# Shaping a nanobody against a blue copper domain

The target is a blue (type 1) copper domain-containing protein from Paenibacillus: MDPAKFNGTTAASAPAEVKTYRIDIKEFSFGSEPLTVEAGSKVIFTNYDDMKHNAVAVDGSFASPLLAKGESYTVTLDKAGTIDYYCEPHKSFMTGQIIVK

The starting binder is a nanobody (VHH): QVQLQESGGGLVQAGGSLRLSCAGSGRTSNFYLHAWFRQAPGKEREFVSSISWADGGTVYRDSVKGRFTIARDNAANAVYLQMNSLKPEDTAVYYCAASDGRNLLEYWGQGTQVTVSS

Predicted structure:
């Protein structure tokens, strides 16, 4: 590939700004919609419920500790793909999805 | 062994009211939190309301705020869900759940059907 052909990939990506996304954990929910992020993005989970919650990826790519009210967990998602995740103590009804493009 | 039993479900016309009760048997003095969940056919179980035994704090799903009220009876170690201004979208099986402070909803009832006809 000549240098001009890669201009949308190399020039745009370095030094790329790391984007940060937030997932508010409340009402025993991670939100009603999948979150879409770019590869290399950070995602911050913050618990607003009185009960503790965590975020555990089905594929093993991340697992937060249990978060008390007001506590946060940050993950960097480097690999493109779809990540299903859940709250371990409440997994029968607390699930979410992050799409990394 | 704690067992939870819901009651008070039934068929009601839109705009009507129902009061659900969640009664426990067995050891009943150590609950940290009670919650109501509901599940309509083909949908995920969803949170409706909770009440903390520590400070009496209540939480409601946004779609039920102002229509539903959760309350506790300390003597009976029981909770109630007063449901007013019912809508067809409130149709679901309603489940009572409780935690004894281990950060799990360990205790679940069998559910009570609420059907709201238009």
């Amino acid at each position: 590939m000549d240098p001009a052909k890669f201009n949308g990939t190399t020039a745009a990506s370095a030094p790329a700004e790391v984007k940060t996304y937030r997932i508010d954990i409340k009402e025993f929910s991670f939100g009603s919609e999948p979150l879409t992020v770019e590869a290399g993005s950070k995602v911050i989970f913050t618990n607003y419920d009185d009960m503790k919650h965590n975020a555990v990826a089905v594929d093993g790519s991340f697992a937060s500790p249990l978060l008390a009210k007001g506590e946060s967990y940050t993950v960097t998602l480097d690999k493109a793909g779809t990540i299903d995740y859940y709250c371990e103590p409440h997994k029968s009804f607390m699930t979410g999805q992050i799409i990394v493009k | 062994q704690v067992q939870l039993q819901e009651s008070g479900g039934g068929l009601v016309q839109a705009g009507g009211s129902l009061r659900l009760s969640c009664a426990g048997s067995g050891r009943t003095s150590n609950f940290y939190l009670h919650a109501w969940f509901r599940q309509a056919p083909g949908k995920e179980r969803e949170f409706v309301s909770s009440i903390s035994w520590a400070d009496g704090g209540t939480v409601y799903r946004d779609s039920v705020k102002g229509r539903f009220t959760i309350a506790r009876d300390n003597a009976a170690n029981a909770v109630y869900l007063q449901m007013n201004s019912l809508k067809p979208e409130d149709t679901a099986v309603y489940y009572c759940a409780a935690s004894d402070g281990r950060n799990l909803l360990e205790y679940w009832g069998q559910g009570t059907q609420v059907t709201v006809s238009s």

Numbering is sequential along each chain and follows no antibody scheme. All structures and binding outcomes here come from computation, not experiment.

The site lies in the target's loops, where nonpolar F28, M51, L66, P89 and F93 accompany H90, acidic E27 and D50, and basic K52 and K69. From the binder's framework, F37 rests against target F28 and F93, F47 against target E27 and F28, and W108 against target F93. CDR3 supplies the other main contacts. Every substitution is in the binder, and each design is compared with the incumbent, the best so far.

## CDR3 and CDR1 around target M51

The first design makes S99K in CDR3, where serine only grazes target M51. It is predicted to underperform the incumbent. No reliable bound arrangement emerges, but a long, charged side chain may fit poorly beside methionine.

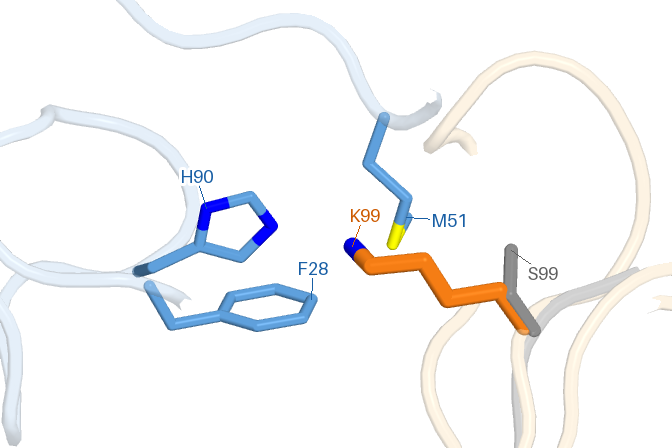
S99K is overlaid on the earlier pose, with the old side chain gray, the new one orange, and target F28, M51 and H90 blue. These views use one predicted model apiece and draw its polar contacts as dashes; the text follows the consensus of the predictions, so the two can differ.

The next design combines Y32H in CDR1 with S99I, N103Y and L104S in CDR3. Y32 and S99 brush target D50 and M51, respectively, and L104 rests on target P89. N103 lies against target K52, hydrogen-bonds to its backbone, and uses its own backbone to bond with target H90. In the model, the combination appears to leave the binder worse at binding. Its placement is uncertain, and no single substitution can be blamed.

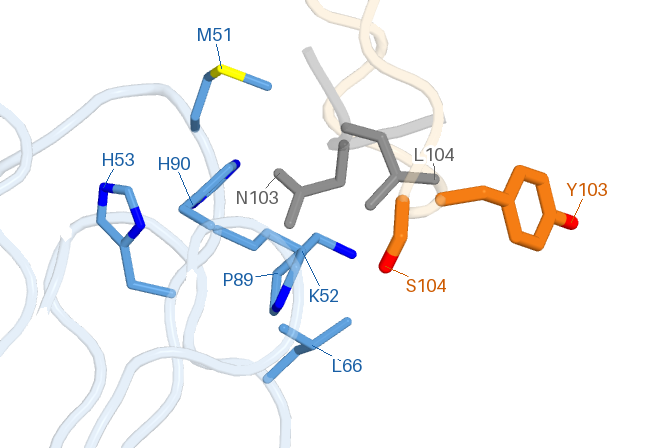
N103Y and L104S are overlaid on the earlier pose near target K52, P89 and H90.

L105Y replaces the CDR3 leucine lying against target F28. In this variant, predicted recognition is poorer. The new contacts are unresolved, though a rigid ring with a polar tip may not fit where leucine does.

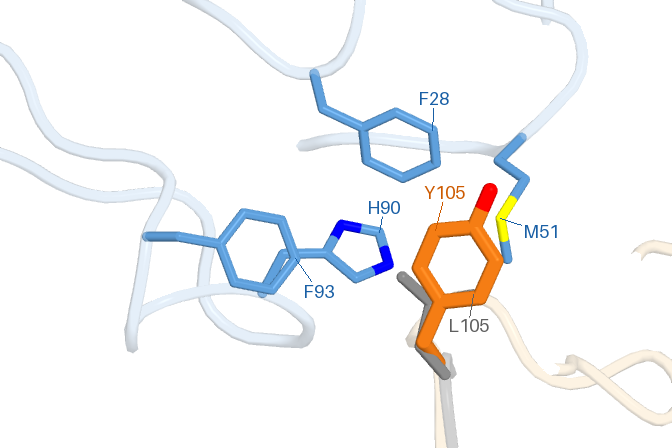
L105Y is overlaid on the earlier pose near target F28, M51, H90 and F93.

N103W and L105R alter the asparagine bonded to target K52 and H90 and the leucine on target F28. If both are introduced, binding is expected to weaken. The model settles on no arrangement. Placing charge against phenylalanine could be costly, but so could the tryptophan's bulk.

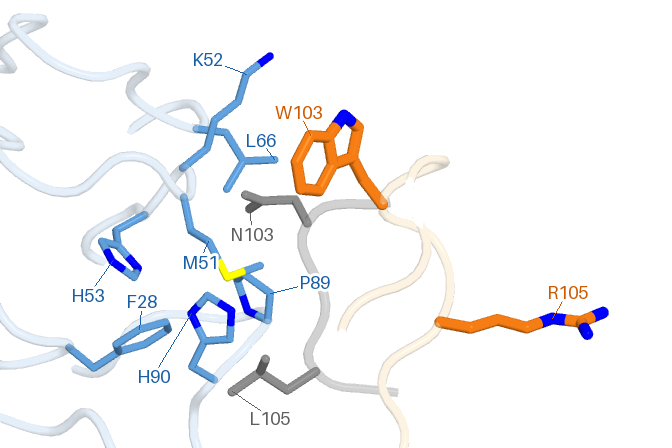
N103W and L105R are overlaid on the earlier pose near target F28, K52 and H90.

Y32W enlarges the CDR1 ring that just reaches target D50. With this substitution, binding is expected to increase, and the design becomes the incumbent. W32 lies against target D50 and M51, suggesting that the broader ring covers surface that tyrosine cannot. CDR3 also adjusts. N103 lets go of target K52, R102 forms a backbone-to-backbone hydrogen bond with that lysine, and the L105 backbone bonds to target H90.

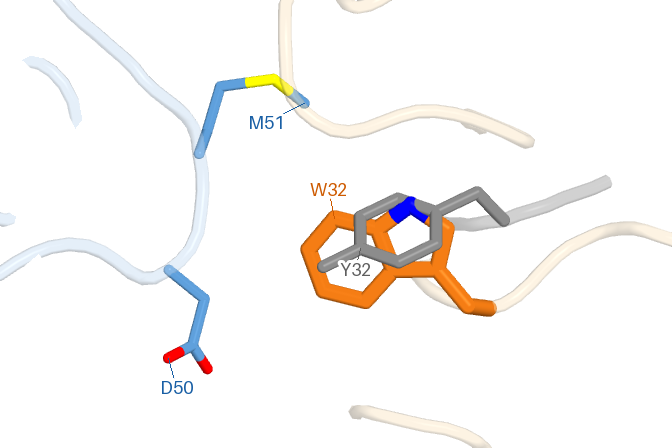
Y32W is shown beside target D50 and M51.

## CDR3 along target F28, K52 and H90

With W32 in place, S99V and L104K change the serine grazing target M51 and the leucine on target P89. Adding them should make predicted binding far weaker. No dependable structure explains the loss, and the two effects cannot be separated.

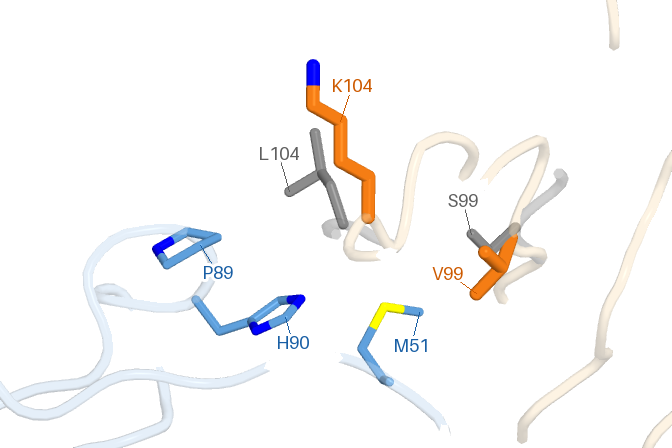
S99V and L104K are overlaid on the earlier pose near target M51, P89 and H90.

R102K changes the residue whose backbone pairs with target K52. Alongside it, L105F changes the leucine that now contacts target F28 and M51 and bonds to target H90. This design is predicted to underperform the incumbent by a wide margin, and its position on the target is uncertain. Both substitutions preserve chemical class, so shape may matter as much as charge or hydrophobicity.

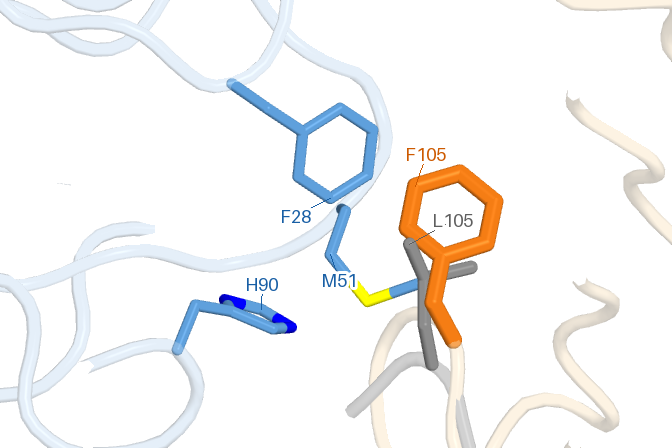
L105F is overlaid on the earlier pose near target F28, M51 and H90.

N103K replaces an asparagine that now rests on target L66. In the model, it appears to leave the binder worse at binding. The contacts cannot be assigned with confidence, but repulsion from nearby target K52 is plausible.

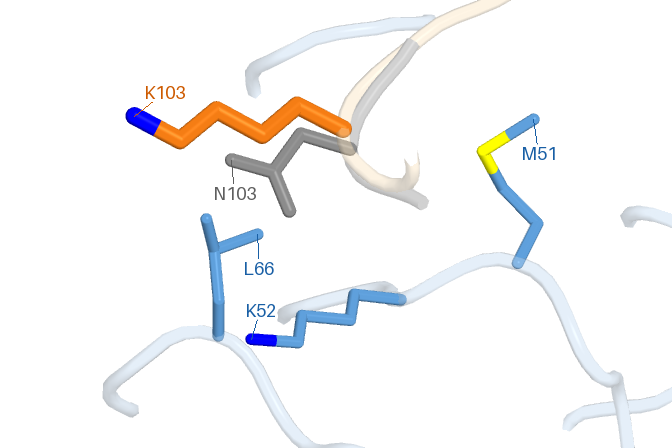
N103K is shown with target M51, K52 and L66.

S99F puts a ring where serine lightly touches target M51. Predicted recognition is poorer in this variant. F99 does press against M51, and binder L33 gains contact with target F28. However, W32 loses target D50, L105 loses target F28, and R102 loses its backbone bond to target K52. The added bulk seems to buy local contact by displacing more useful interactions.

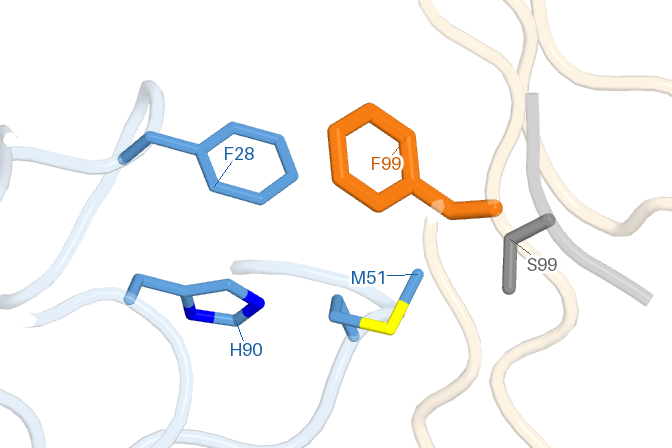
S99F is shown with target F28, M51 and H90.

Another design combines L33R in CDR1 with S99L, N103R and L105Q. L33 and S99 skim target M51, N103 rests on target L66, and L105 engages target F28, M51 and H90. If these substitutions are introduced, binding is predicted to weaken sharply. No trustworthy arrangement results. Exchanging leucines for polar side chains at a nonpolar patch may contribute, but the cause is not isolated.

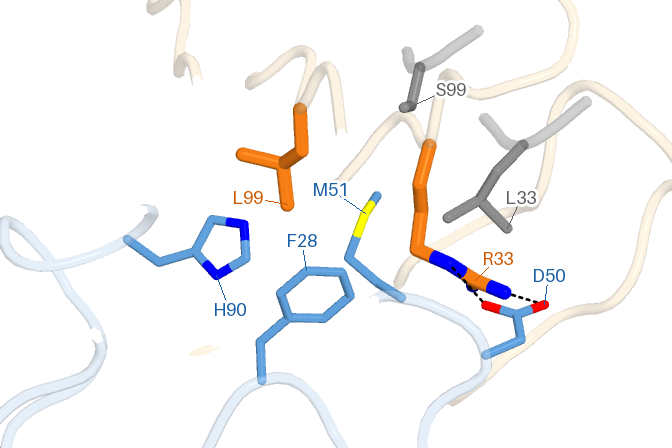
L33R and S99L are shown with target F28, D50, M51 and H90.

L105Y returns, now alongside W32, replacing a leucine that touches target F28 and M51 and bonds through its backbone to target H90. Binding is expected to fall far below the incumbent's. The placement is again unresolved, but losses in both backgrounds suggest that tyrosine itself fits badly here.

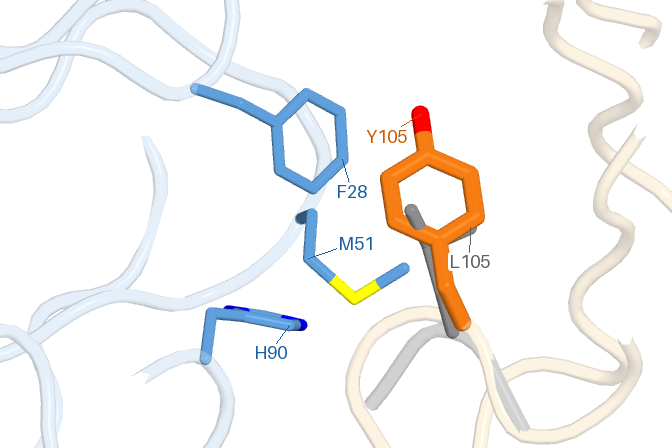
L105Y is overlaid on the earlier pose near target F28, M51 and H90.

L104A trims the CDR3 side chain resting on target P89. Adding it should make modelled binding tighter, and it joins W32 in the incumbent. A104 only brushes target M51, P89 and H90, so the contacts do not explain the gain. Perhaps the smaller side chain lets the loop settle more easily.

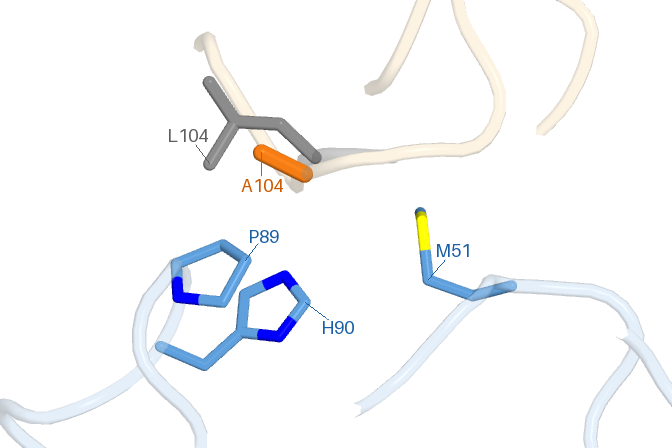
L104A is shown with target M51, P89 and H90.

R102K and A104K come next. R102 both lies against target K52 and pairs with its backbone, while A104 skims target M51, P89 and H90. The design is predicted to underperform the incumbent. K104 keeps the same light contacts, but K102 loses target K52 and merely grazes M51. That loss is a plausible cause, although either substitution could bring it about.

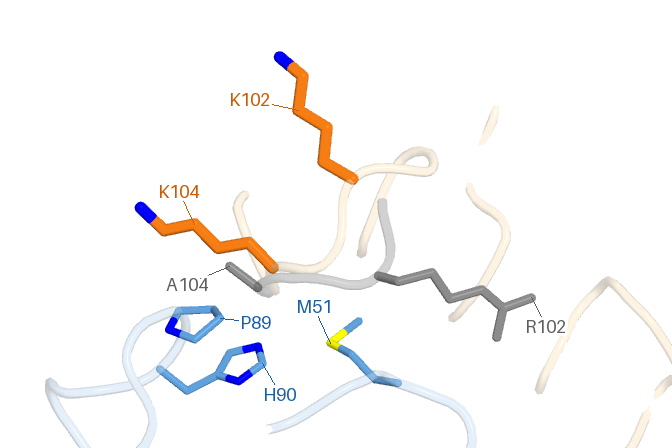
R102K and A104K are shown near target M51, P89 and H90, with the old binder overlaid on the new pose.

S99P, R102H, A104G and L105I together rework CDR3. S99 grazes target M51, R102 holds target K52, A104 brushes target M51, P89 and H90, and L105 engages target F28, M51 and H90. Computed recognition is far poorer in this variant. Yet those contacts survive, P99 sits more firmly on M51, and I105 adds packing against H90. Elsewhere, binder V59 loses contact with target E27. These changes hardly explain so large a drop, which may reflect the unusual backbone preferences of proline and glycine.

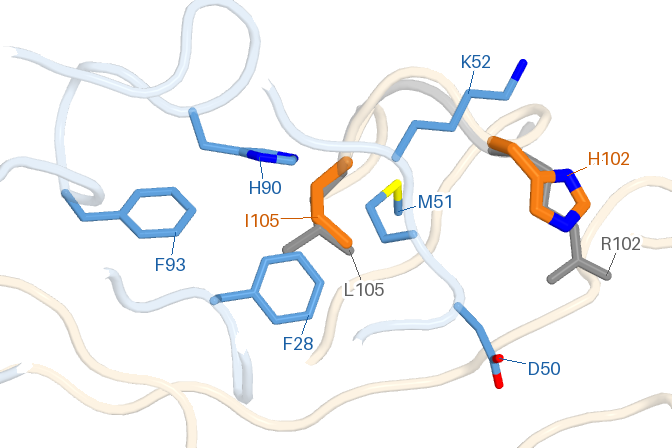
L105I and R102H are shown with target F28, M51, K52 and H90.

## The rim at target K52 and D50

N103E places an acid where asparagine rests on target L66. If it is introduced, binding is predicted to improve, so E103 is carried forward. The glutamate still lies against L66, with no new salt bridge at this stage. Since lysine here has the opposite effect, attraction to nearby target K52 is a reasonable inference.

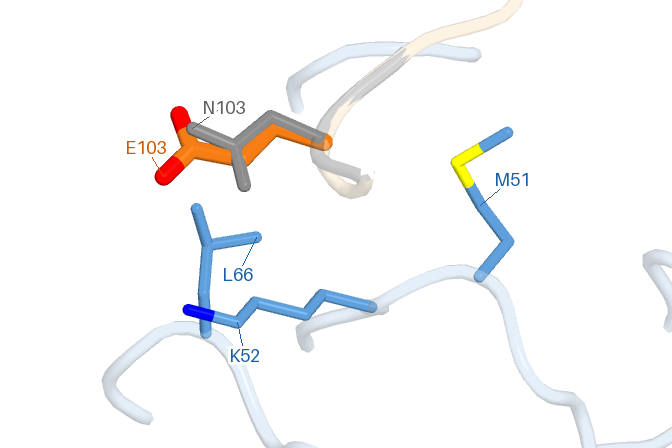
N103E is shown with target M51, K52 and L66.

The next design carries L33M in CDR1, G56D in CDR2, and G101T and R102D in CDR3. L33 brushes target F28 and M51, G56 has no lasting contact, G101 grazes target M51, and R102 pairs with the backbone of target K52. Binding is expected to increase, and the whole set enters the incumbent. D102 keeps the backbone bond and adds packing and a salt bridge with K52, while L105 gains packing on target H90. M33 and T101 touch the target only lightly, and D56 finds no steady partner. The charge reversal is chemically appealing, but its share of the gain is unknown.

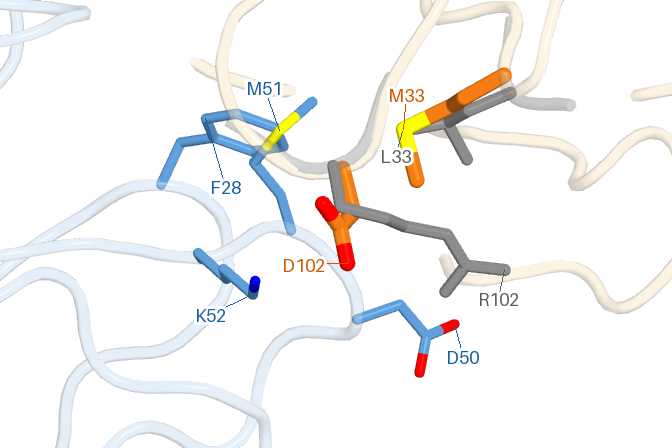
R102D and L33M are shown with target F28, D50, M51 and K52.

D102E lengthens the acid that holds target K52 through a backbone bond, packing and a salt bridge. Adding it should leave predicted binding about the same, so the incumbent keeps D102. Glutamate preserves each interaction, perhaps because the flexible lysine accommodates either length.

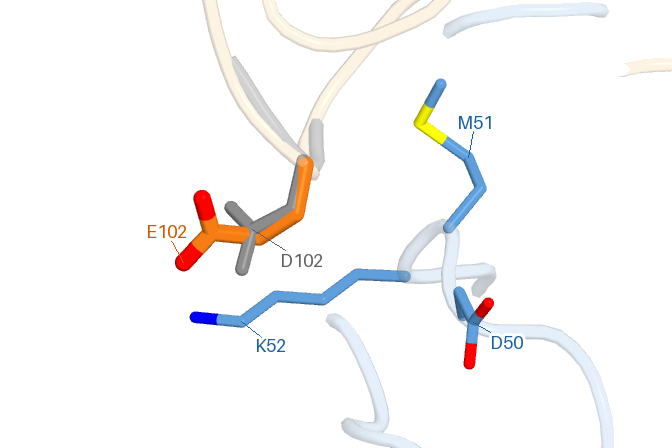
D102E is shown with target D50, M51 and K52.

S29D in CDR1 and G57K in CDR2 change residues that have no persistent contact with the target. This design is predicted to outperform the incumbent and replaces it. D29 stays unengaged, whereas K57 forms a salt bridge with target D50 despite the like charge of target K69 nearby. In the framework, R61 gains a salt bridge and D62 a backbone hydrogen bond with target E27, while L105 in CDR3 loses its packing on target H90. The new charge pairs may underlie the gain, though neither substitution is tested alone.

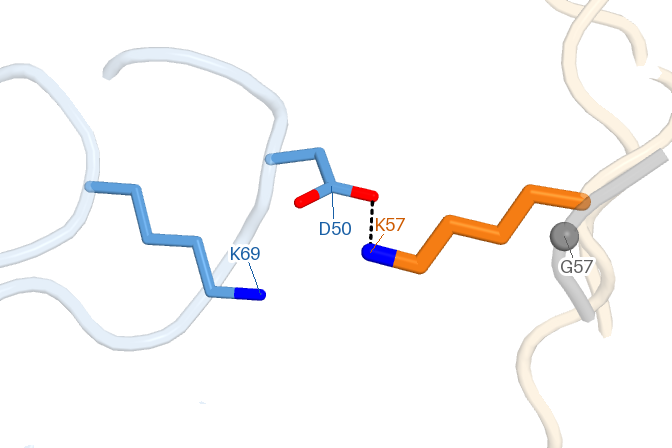
G57K is shown with target D50 and K69.

## The whole interface

The best design overall carries S29D, Y32W, L33M, G56D, G57K, G101T, R102D, N103E and L104A: QVQLQESGGGLVQAGGSLRLSCAGSGRTDNFWMHAWFRQAPGKEREFVSSISWADDKTVYRDSVKGRFTIARDNAANAVYLQMNSLKPEDTAVYYCAASDTDEALEYWGQGTQVTVSS

It is predicted to bind far better than the starting nanobody. Its interface is modelled with confidence, and E103 now joins D102 in forming a salt bridge with target K52.

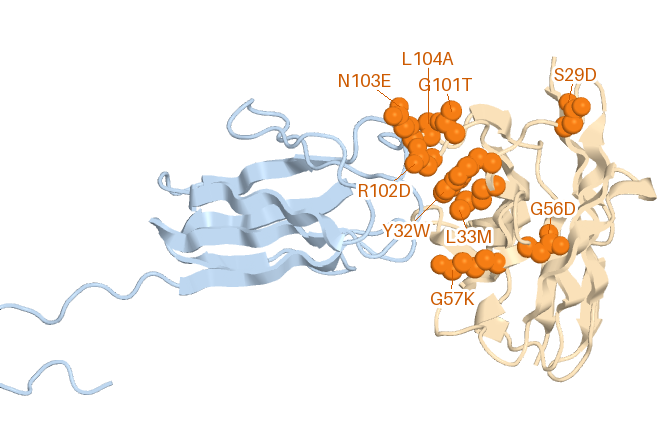
The final complex shows the target in pale blue and the binder in pale orange, with side chains that differ from the start as orange spheres.

The predictions favor a nonpolar center with complementary charges around it. Binder F37, F47 and W108, assisted by R45, cover target F28 and F93, although these framework positions are never varied. Tryptophan is favored at binder position 32, against target D50 and M51. Leucine is favored at 105, against target F28 and M51, with its backbone bonded to target H90. Small residues suit the positions nearby, serine at 99 and alanine at 104.

At the rim, the predictions favor glutamate at binder position 103 and either acid at 102, with the backbone bond to target K52 preserved. They also favor lysine at 57, facing target D50, though the case for introducing charge at 57 and 102 rests on combined substitutions. They argue against lysine or phenylalanine at 99, lysine at 103 and tyrosine at 105. Other replacements at 99 and 105, and lysine at 104, appear only in combinations predicted to bind worse, which makes them suspect without showing that each is harmful.